# Designing an antibody Fv against a halobacterial ester cyclase

Target, an ester cyclase from Halobacteria: MLTDSETQIVDRYVEEILSDDNFAVADEILAPDFVIHGLQTLRGRESFIEVQSTVLRKAFPDLTFDVEDMFGDGNKVGVRATIRGTHQGEYLGIAATGRQVEVETTMILRVSDGQIEEVWPVMDSLTWFQQLGAVPTMDWQEEE

Starting Fv, numbered sequentially along each chain: VH: QVQLQESGPGLVKPSQTLSLTCSFSGFSFTFIPIVIGWIRQPSGKGLEWLAYISVFGITTYNPSLKSRLTISKDTSKNQVSLKITSVTAADTAVYFCARALSATAQYWGQGTLVTVSS VL: DIQMTQSTSSLSASVGDRVTITCRASQRISKFVAWYQQKPGKAVKLLIYYGNLLRSGVPSRFSGSGSGTDYTLTISSLQQEDFATYFCQQTLSEPYTFGQGTKLEIK

The two are predicted to dock like this:
Amino acid sequence: MLTDSETQIVDRYVEEILSDDNFAVADEILAPDFVIHGLQTLRGRESFIEVQSTVLRKAFPDLTFDVEDMFGDGNKVGVRATIRGTHQGEYLGIAATGRQVEVETTMILRVSDGQIEEVWPVMDSLTWFQQLGAVPTMDWQEEE
Amino acid sequence: QVQLQESGPGLVKPSQTLSLTCSFSGFSFTFIPIVIGWIRQPSGKGLEWLAYISVFGITTYNPSLKSRLTISKDTSKNQVSLKITSVTAADTAVYFCARALSATAQYWGQGTLVTVSS
Amino acid sequence: DIQMTQSTSSLSASVGDRVTITCRASQRISKFVAWYQQKPGKAVKLLIYYGNLLRSGVPSRFSGSGSGTDYTLTISSLQQEDFATYFCQQTLSEPYTFGQGTKLEIK
């Protein structure tokens, strides 16, 4: 069952941290020993903030995460979201392309004592890099 | 315990190639967002970024020096190297190795002085 | 190229003073600025990144501010160990240029 407090803290994480760069509230939302298991594991609030502010925000100044679905069980919250942005800066050695990205992500968040302790995100990385022009497109046949 | 240590020739004659090596420890060069590279400081002057290399081997160079610079890595030796061809007295500087996250140099070596002199 | 200008090359102040060092970019850099401290015989130290974020382990008397083309590093109460040269750097686009440096001398 998803609680109101779990909903609130996860919504703040997605809106204020991931979308709005409001790192001033990070101490309220993220546990001191926060861990996120993305492409590679980042341990600690400071490591996460460094990557968000210097890598992601430079590459995608308008990056947003839009929540599509949210559910909970015990101390874990599941989120389905859409990531949107425009590639306007250098990203992992890829020069700005001006291309727009729109991909699905899911994440499982562990919440304890009103803070997020651990996050397991999974992003559609193949589509992400295809949209950036860094990987060839696979055009799966769809019904008309 | 991230450590970066530069080594170089100390003295190089004009027109020769300057070769520098950065040996690093306390991390593996496998964390995708980081780059390792070189920044130099001529005596009594400011800092000048030279080059970065990524985990994937993607290189970026200062455009004013690009034709003379080559950066490379040897992941098995935990080393990043820089070569500068056709050196002149203007290349006399302290050379720093740095590990950066999106061009923000989070860790620096202590620097090695290279003097270009006849 | 984006040029970074630190108009003050040297600054004298006393322990306990509030010190402000400024840096101007030749174009808007969207807070992609870092501040470094350089002391003789020591490795260069990152203090501030992304305009105003304090690196872990850096004393809280250091702060960064600014937007657009104008950025500042502030030391709220100067200590003896703060005698150093301070550089700004734009981290937005290559070449990643530095300011000329400001040498802070403690009276």
């Amino acid at each position: 069952m998803l609680t109101d407090s779990e909903t609130q803290i996860v919504d703040r994480y997605v809106e204020e941290i991931l979308s709005d760069d409001n790192f001033a509230v990070a101490d309220e939302i993220l546990a001191p020993d926060f861990v996120i298991h993305g492409l590679q594991t980042l341990r600690g609030r400071e490591s996460f903030i460094e990557v968000q502010s210097t890598v992601l925000r430079k590459a995608f100044p308008d990056l947003t995460f839009d929540v599509e679905d949210m559910f909970g069980d015990g101390n874990k919250v599941g989120v389905r979201a859409t990531i949107r942005g425009t590639h306007q800066g250098e990203y992992l050695g890829i020069a700005a392309t001006g291309r727009q990205v729109e991909v699905e992500t899911t994440m499982i968040l562990r919440v304890s004592d009103g803070q997020i302790e651990e996050v397991w995100p999974v992003m559609d990385s193949l589509t992400w890099f295809q949209q950036l022009g860094a990987v060839p497109t696979m055009d799966w046949q769809e019904e008309e | 315990q991230v450590q970066l240590q530069e080594s170089g020739p100390g003295l190089v004659k004009p027109s020769q190639t300057l070769s520098l090596t950065c040996s690093f420890s306390g991390f593996s060069f496998t964390f995708i967002p980081i780059v390792i590279g070189w920044i130099r400081q001529p005596s009594g002057k400011g800092l000048e970024w030279l080059a970065y290399i990524s985990v994937f081997g993607i290189t970026t160079y200062n455009p004013s020096l690009k034709s003379r610079l080559t950066i490379s890595k040897d992941t098995s030796k935990n080393q990043v190297s820089l070569k500068i061809t056709s050196v002149t007295a203007a290349d006399t500087a302290v050379y720093f190795c740095a590990r950066a996250l999106s061009a923000t140099a989070q860790y620096w070596g202590q620097g090695t002085l290279v003097t270009v002199s006849s | 190229d984006i040029q970074m200008t630190q108009s003050t090359s040297s600054l004298s102040a006393s322990v306990g003073d509030r010190v402000t060092i400024t840096c101007r970019a030749s174009q808007r850099i969207s807070k992609f600025v870092a501040w470094y401290q350089q002391k003789p015989g020591k490795a260069v130290k990152l203090l501030i990144y992304y305009g105003n974020l304090l690196r872990s382990g850096v004393p809280s008397r250091f702060s960064g501010s600014g937007s657009g083309t104008d950025y500042t590093l502030t030391i709220s109460s100067l200590q003896q160990e703060d005698f150093a040269t301070y550089f700004c750097q734009q981290t937005l686009s290559e070449p990643y240029t530095f300011g000329q440096g400001t040498k802070l001398e403690i009276k």

All structures and outcomes here come from computed predictions, not from measurements of binding.

## 1. VH Ser102 and VL Tyr49

Problem: What happens on changing VH serine 102 to arginine and VL tyrosine 49 to lysine?

Solution: The variant is a far poorer predicted binder, so the starting Fv remains the working design. VH Ser102 hydrogen-bonds to target Thr54 and Lys58, while VL Tyr49 rests against target Glu50 and Thr54. The variant cannot be placed reliably, leaving its contacts unknown. Two long, positive side chains may fit badly against this helix, but their effects cannot be separated here.

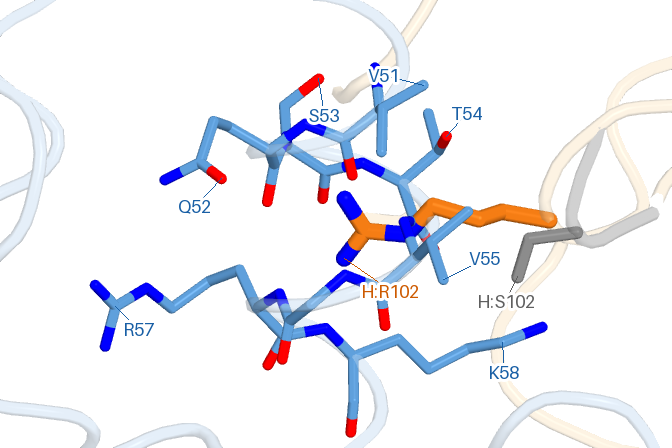
VH serine 102 to arginine, overlaid on the earlier pose, with the old side chain gray, the new one orange and target Val51 through Lys58 blue. Dashes in these pictures mark polar contacts in a single prediction; the text goes by what most predictions agree on, which may be fewer bonds.

## 2. VL Leu92

Problem: How does changing VL leucine 92 to glutamate affect the design?

Solution: It is predicted to boost binding and is carried forward. Both side chains only graze target Lys58, although glutamate may offer some attraction at a distance. Elsewhere, VL Lys31 gains a salt bridge to target Asp21, VL Tyr50 meets the same aspartate, and VL Phe32 reaches target Arg57, while VH Ile32 loses target Leu39. The benefit may therefore be largely indirect.

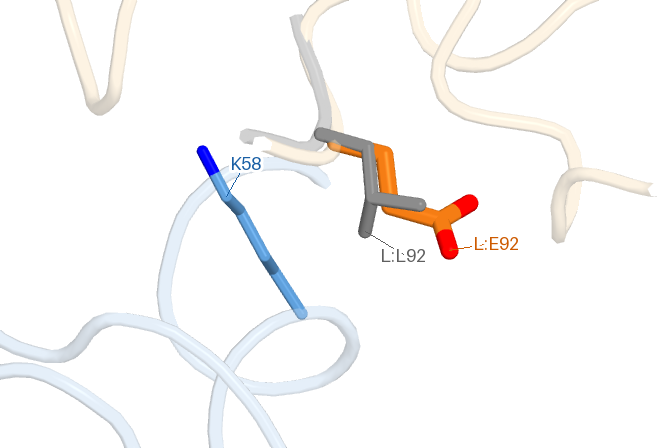
VL leucine 92 to glutamate, beside target Lys58.

## 3. VH Leu101 and VL Glu92

Problem: What follows from changing VH leucine 101 to lysine and VL glutamate 92 to glutamine?

Solution: The pair is far inferior by the score and is dropped. VH Leu101 lies against target Glu50 and Val55, whereas VL Glu92 is peripheral. No dependable model of the new complex emerges. Placing a charge beside the target's valine could be costly, as could neutralizing the VL glutamate.

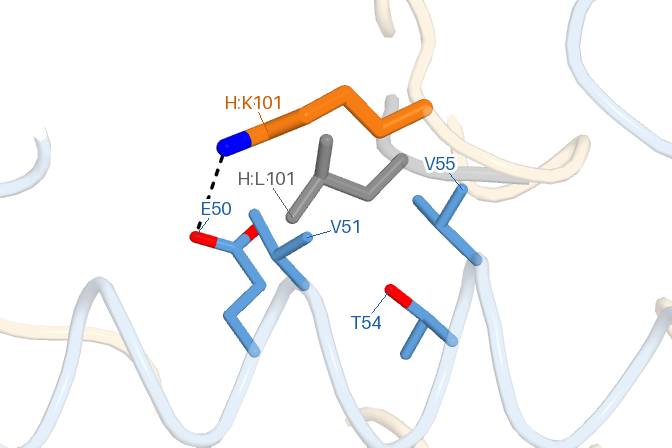
VH leucine 101 to lysine, with target Glu50, Val51, Thr54 and Val55.

## 4. VH Phe31

Problem: What is the effect of changing VH phenylalanine 31 to tryptophan?

Solution: Predicted binding is about the same, and phenylalanine stays. Both rings lie against target Gln40 and Leu42, and the larger indole also reaches target Val51. That extra reach brings no evident benefit, suggesting that phenylalanine already covers the useful surface.

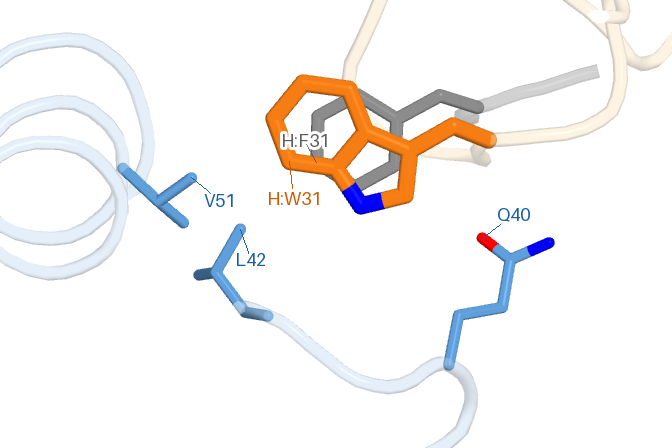
VH phenylalanine 31 to tryptophan, with target Gln40, Leu42 and Val51.

## 5. VH Thr30

Problem: Does changing VH threonine 30 to valine matter?

Solution: The variant is comparable by the score and is not adopted. This position hydrogen-bonds to target Gln40 through its backbone, which valine does too. Exchanging a side-chain hydroxyl for a methyl apparently removes nothing the interface needs.

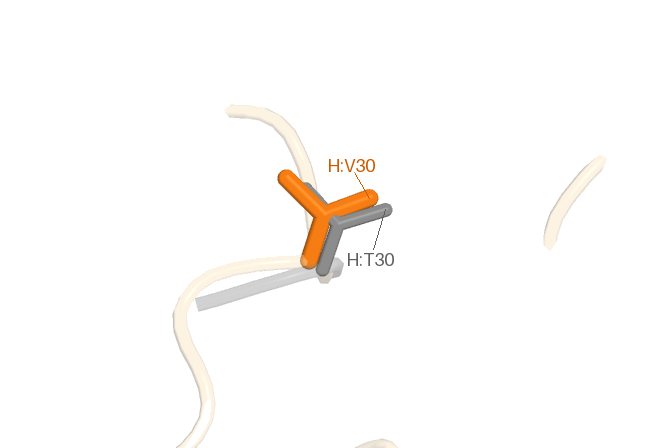
VH threonine 30 to valine, with no target residue close enough to draw.

## 6. VH Phe31

Problem: How does the design fare on changing VH phenylalanine 31 to asparagine?

Solution: It becomes a poorer predicted binder, so phenylalanine is retained. Where the ring covered target Gln40 and Leu42, asparagine merely brushes the glutamine. Neighbouring VH Thr30 also loses its backbone hydrogen bond to that residue. Since tryptophan is tolerated, the site seems to need a broad, mostly nonpolar side chain, which may also steady the loop.

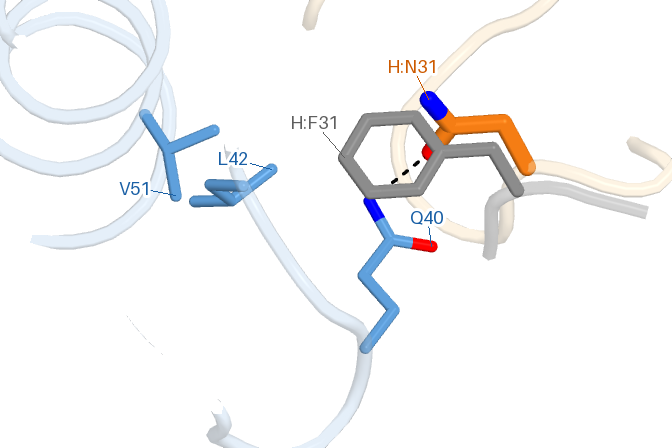
VH phenylalanine 31 to asparagine, with target Gln40, Leu42 and Val51.

## 7. VH Ser102

Problem: What does changing VH serine 102 to arginine do on its own?

Solution: It is predicted to diminish binding sharply and is discarded. In the working design, the serine hydrogen-bonds to the target's Thr54 backbone, Lys58 and Glu90, and sits against target Val55. With arginine, the binding arrangement is again uncertain. A bulky cation probably cannot replace a small hydroxyl so close to a lysine, and this alone could account for the result of variant 1.

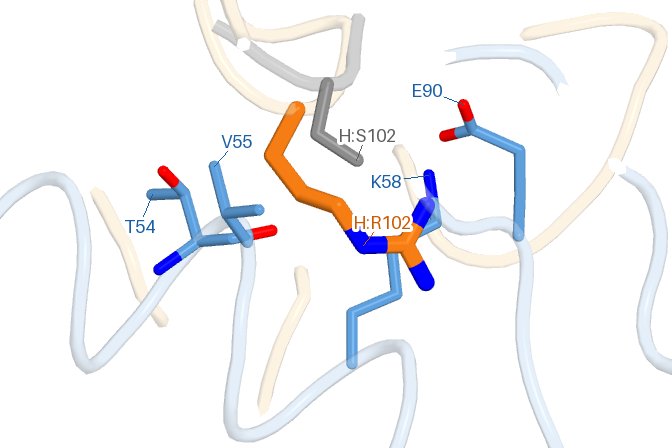
VH serine 102 to arginine, overlaid on the earlier pose, with target Thr54, Val55, Lys58 and Glu90.

## 8. VH Leu101 and VL Thr91

Problem: What comes of changing VH leucine 101 to glutamine and VL threonine 91 to tryptophan?

Solution: The result is a much poorer predicted binder, and neither substitution is kept. Leucine's packing against target Glu50 and Val55 gives way to glancing contacts along the helix. VL Trp91 preserves the backbone hydrogen bond to target Lys58 and presses against target Thr54 and Lys58. Meanwhile, VH Ser102 loses its bonds to that lysine and its contact with target Val55. The polar glutamine, the bulky indole or both may unsettle CDR-H3.

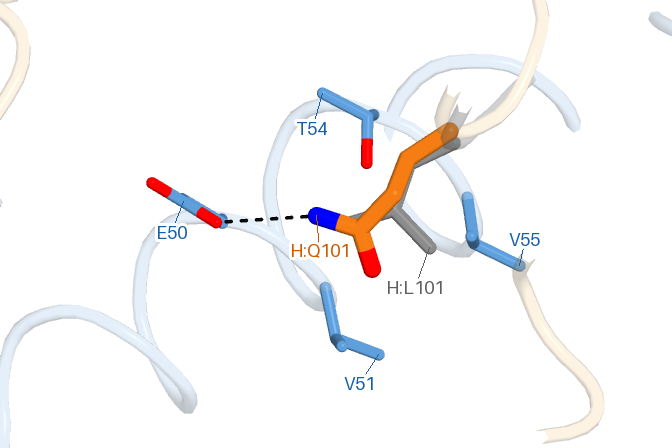
VH leucine 101 to glutamine, with target Glu50, Val51, Thr54 and Val55.

## 9. VL Arg55

Problem: How does the interface respond to changing VL arginine 55 to aspartate?

Solution: By the score, this variant is far inferior, so arginine stays. The arginine makes only marginal contact with target Glu46, but aspartate puts a negative charge near target Glu50. VL Lys31 and VL Tyr50 also lose their hold on target Asp21. Repulsion from this acidic stretch of helix is a likely cause: charge can matter even where direct contact is slight.

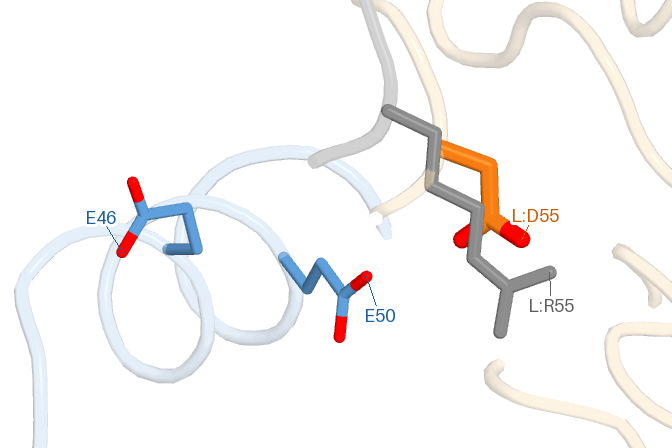
VL arginine 55 to aspartate, with target Glu46 and Glu50.

## 10. VL Leu54

Problem: What happens on changing VL leucine 54 to isoleucine?

Solution: Predicted binding hardly moves, and the working design keeps leucine. Either isomer only skims target Glu46, so moving the side chain's branch point probably alters little that the target encounters.

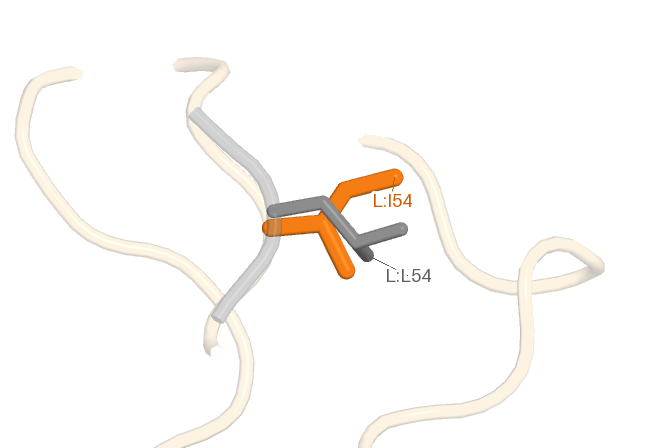
VL leucine 54 to isoleucine, with no target residue near enough to show.

## 11. VH Pro33

Problem: What is the effect of changing VH proline 33 to tyrosine?

Solution: This variant is a better predicted binder and becomes the working design. Proline scarcely reaches target Gln40, Val55 and Leu92, whereas tyrosine settles against target Val51, Val55 and Leu92. VH Ile32 also regains target Leu39. The aromatic ring appears to fill a hydrophobic space between helix and loop that the compact proline left open.

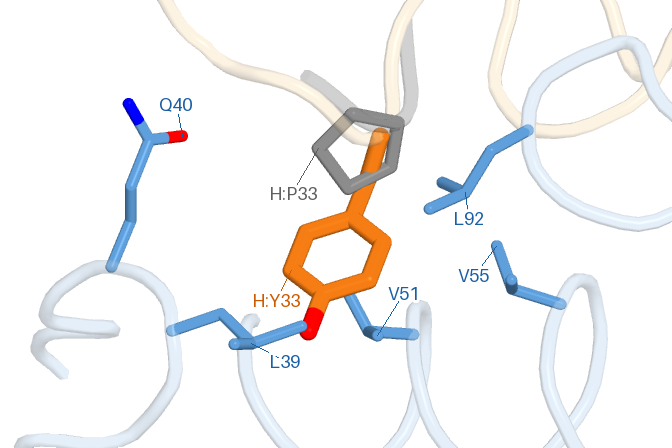
VH proline 33 to tyrosine, with target Leu39, Gln40, Val51, Val55 and Leu92.

## 12. VH Ile32 and VH Ile58

Problem: What follows from changing VH isoleucine 32 to valine and VH isoleucine 58 to methionine?

Solution: Together they are predicted to diminish binding, and both isoleucines remain. VH Val32 keeps the backbone hydrogen bond and packing with target Gln40 but, one carbon smaller, loses target Leu39 and Leu92. VH Met58 meets target Gly93 as isoleucine did. The lost hydrophobic contacts make valine the likelier cause, though no variant isolates it.

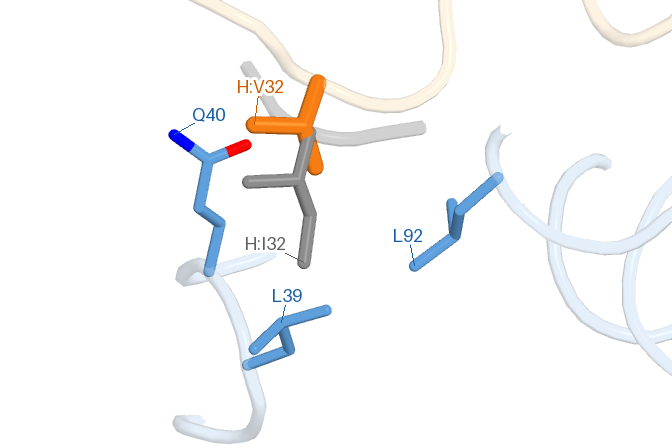
VH isoleucine 32 to valine, with target Leu39, Gln40 and Leu92.

## 13. VH Thr30

Problem: How does changing VH threonine 30 to asparagine affect the design?

Solution: The two versions are roughly level by the score, so threonine stays. The backbone hydrogen bond to target Gln40 persists. With hydroxyl, nonpolar and amide side chains all faring alike, this position seems to contribute through its main chain.

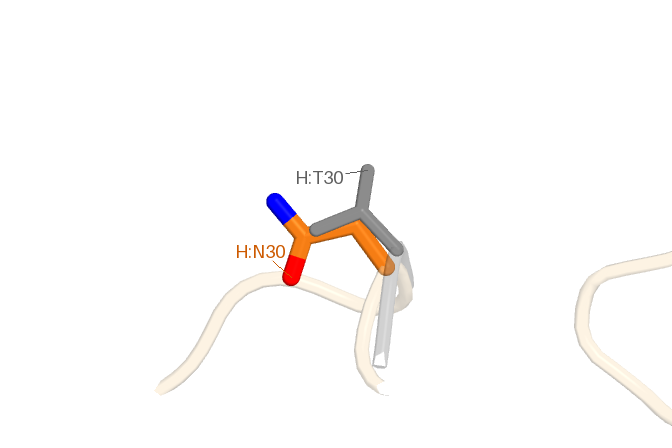
VH threonine 30 to asparagine, with no target residue within drawing range.

## 14. VH Ser54 and VL Phe32

Problem: What comes of changing VH serine 54 to asparagine and VL phenylalanine 32 to histidine?

Solution: The variant is superior by the score, and both substitutions join the working design. Serine hardly contacts target Leu92, but the longer asparagine hydrogen-bonds to its backbone. VL His32 lies along target Arg57 and Lys58, as phenylalanine did. The new hydrogen bond is a plausible explanation, although the gain can only be assigned to the pair.

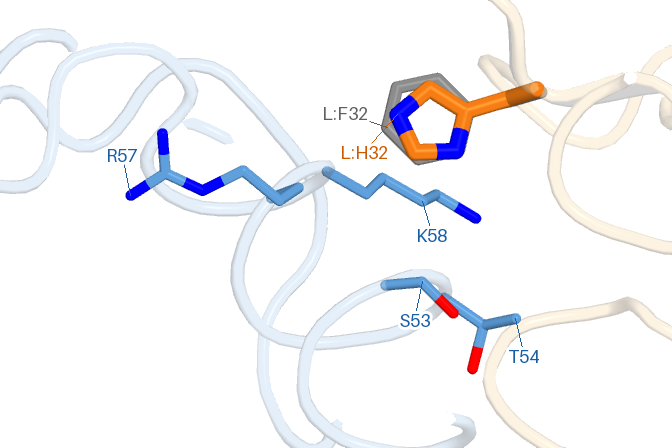
VL phenylalanine 32 to histidine, with target Ser53, Thr54, Arg57 and Lys58.

## 15. VL His32

Problem: What does changing VL histidine 32 to valine do?

Solution: It gives a similar predicted binder, and histidine is retained. Valine still meets target Lys58 but no longer target Arg57. VH Leu101 gains packing with target Thr54 and Val55, VH Ser102 trades its hydrogen bond to that threonine for packing, and VL Tyr49 loses contact with it. These gains and losses may roughly cancel.

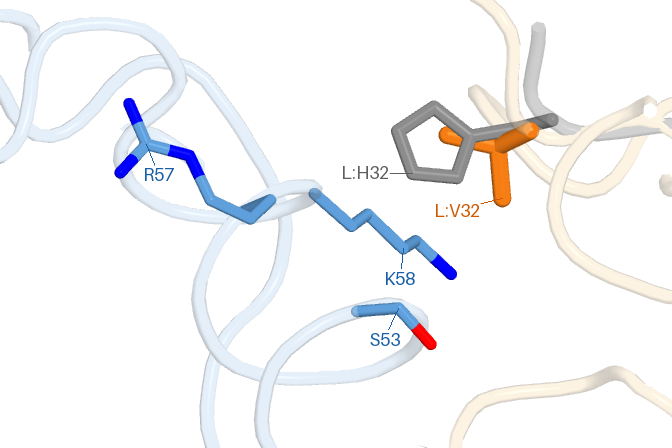
VL histidine 32 to valine, with target Ser53, Arg57 and Lys58.

## 16. VL Tyr49 and VL Tyr96

Problem: How does the design fare on changing VL tyrosine 49 to asparagine and VL tyrosine 96 to arginine?

Solution: It is a poorer predicted binder, so both tyrosines stay. VL Asn49 hydrogen-bonds to target Thr54 but gives up the ring's packing against target Glu50 and Thr54. VL Tyr96 only brushes target Lys58 and Glu90, whereas arginine brings a like charge close to the lysine. VH Leu101 and VH Ser102 gain packing with target Thr54, but the serine loses its bond to that residue's backbone and its contact with target Val55. Repulsion and lost aromatic packing could both contribute.

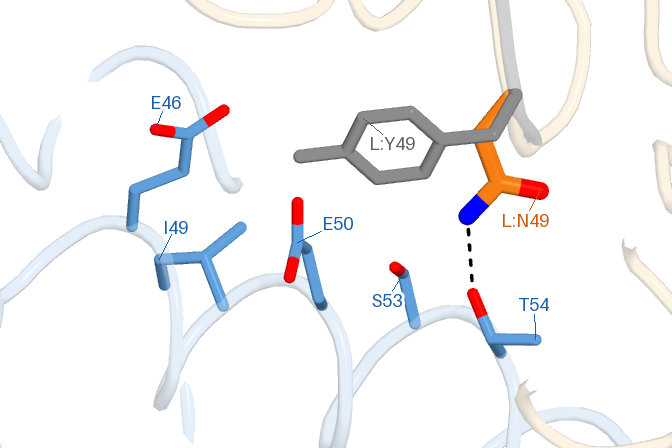
VL tyrosine 49 to asparagine, with target Glu46, Ile49, Glu50, Ser53 and Thr54.

## What this target wants from a binder

The best design is variant 14, a far better predicted binder than the starting Fv, with a confidently modelled interface. It combines VL leucine 92 to glutamate, VH proline 33 to tyrosine, VH serine 54 to asparagine and VL phenylalanine 32 to histidine.

Final sequence: VH: QVQLQESGPGLVKPSQTLSLTCSFSGFSFTFIYIVIGWIRQPSGKGLEWLAYINVFGITTYNPSLKSRLTISKDTSKNQVSLKITSVTAADTAVYFCARALSATAQYWGQGTLVTVSS VL: DIQMTQSTSSLSASVGDRVTITCRASQRISKHVAWYQQKPGKAVKLLIYYGNLLRSGVPSRFSGSGSGTDYTLTISSLQQEDFATYFCQQTESEPYTFGQGTKLEIK

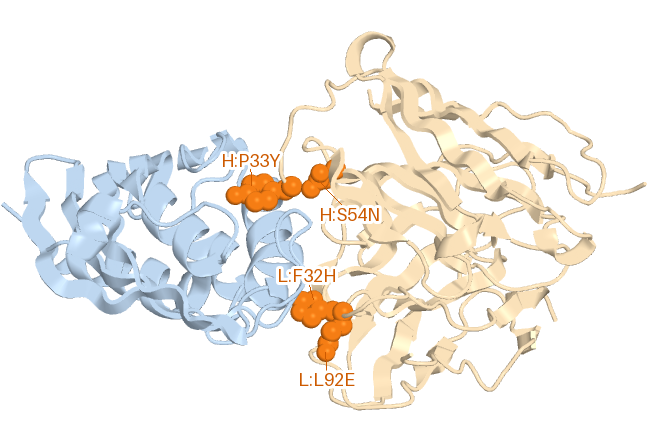
The whole final complex, with the target pale blue, the binder pale orange and side chains that differ from the start as orange spheres.

The predictions favor generous hydrophobic coverage of target Leu39, Leu42, Val51, Val55 and Leu92, supplied by an aromatic ring at VH 31, isoleucine at VH 32 and tyrosine at VH 33. VH 30 bonds through its backbone and tolerates varied side chains.

Along the target helix, they favor a small hydrogen-bonding serine at VH 102. Leucine at VH 101, tyrosine at VL 49 and, beside the target's Leu92 loop, asparagine at VH 54 also look preferable, though that evidence comes from paired substitutions. Glutamate is favored over leucine at VL 92, and VL Lys31 and VL Tyr50 engage target Asp21 in the final model.

The predictions argue against bulky positive residues near target Lys58, negative charge near target Glu50, and smaller side chains at VH 31 and probably VH 32.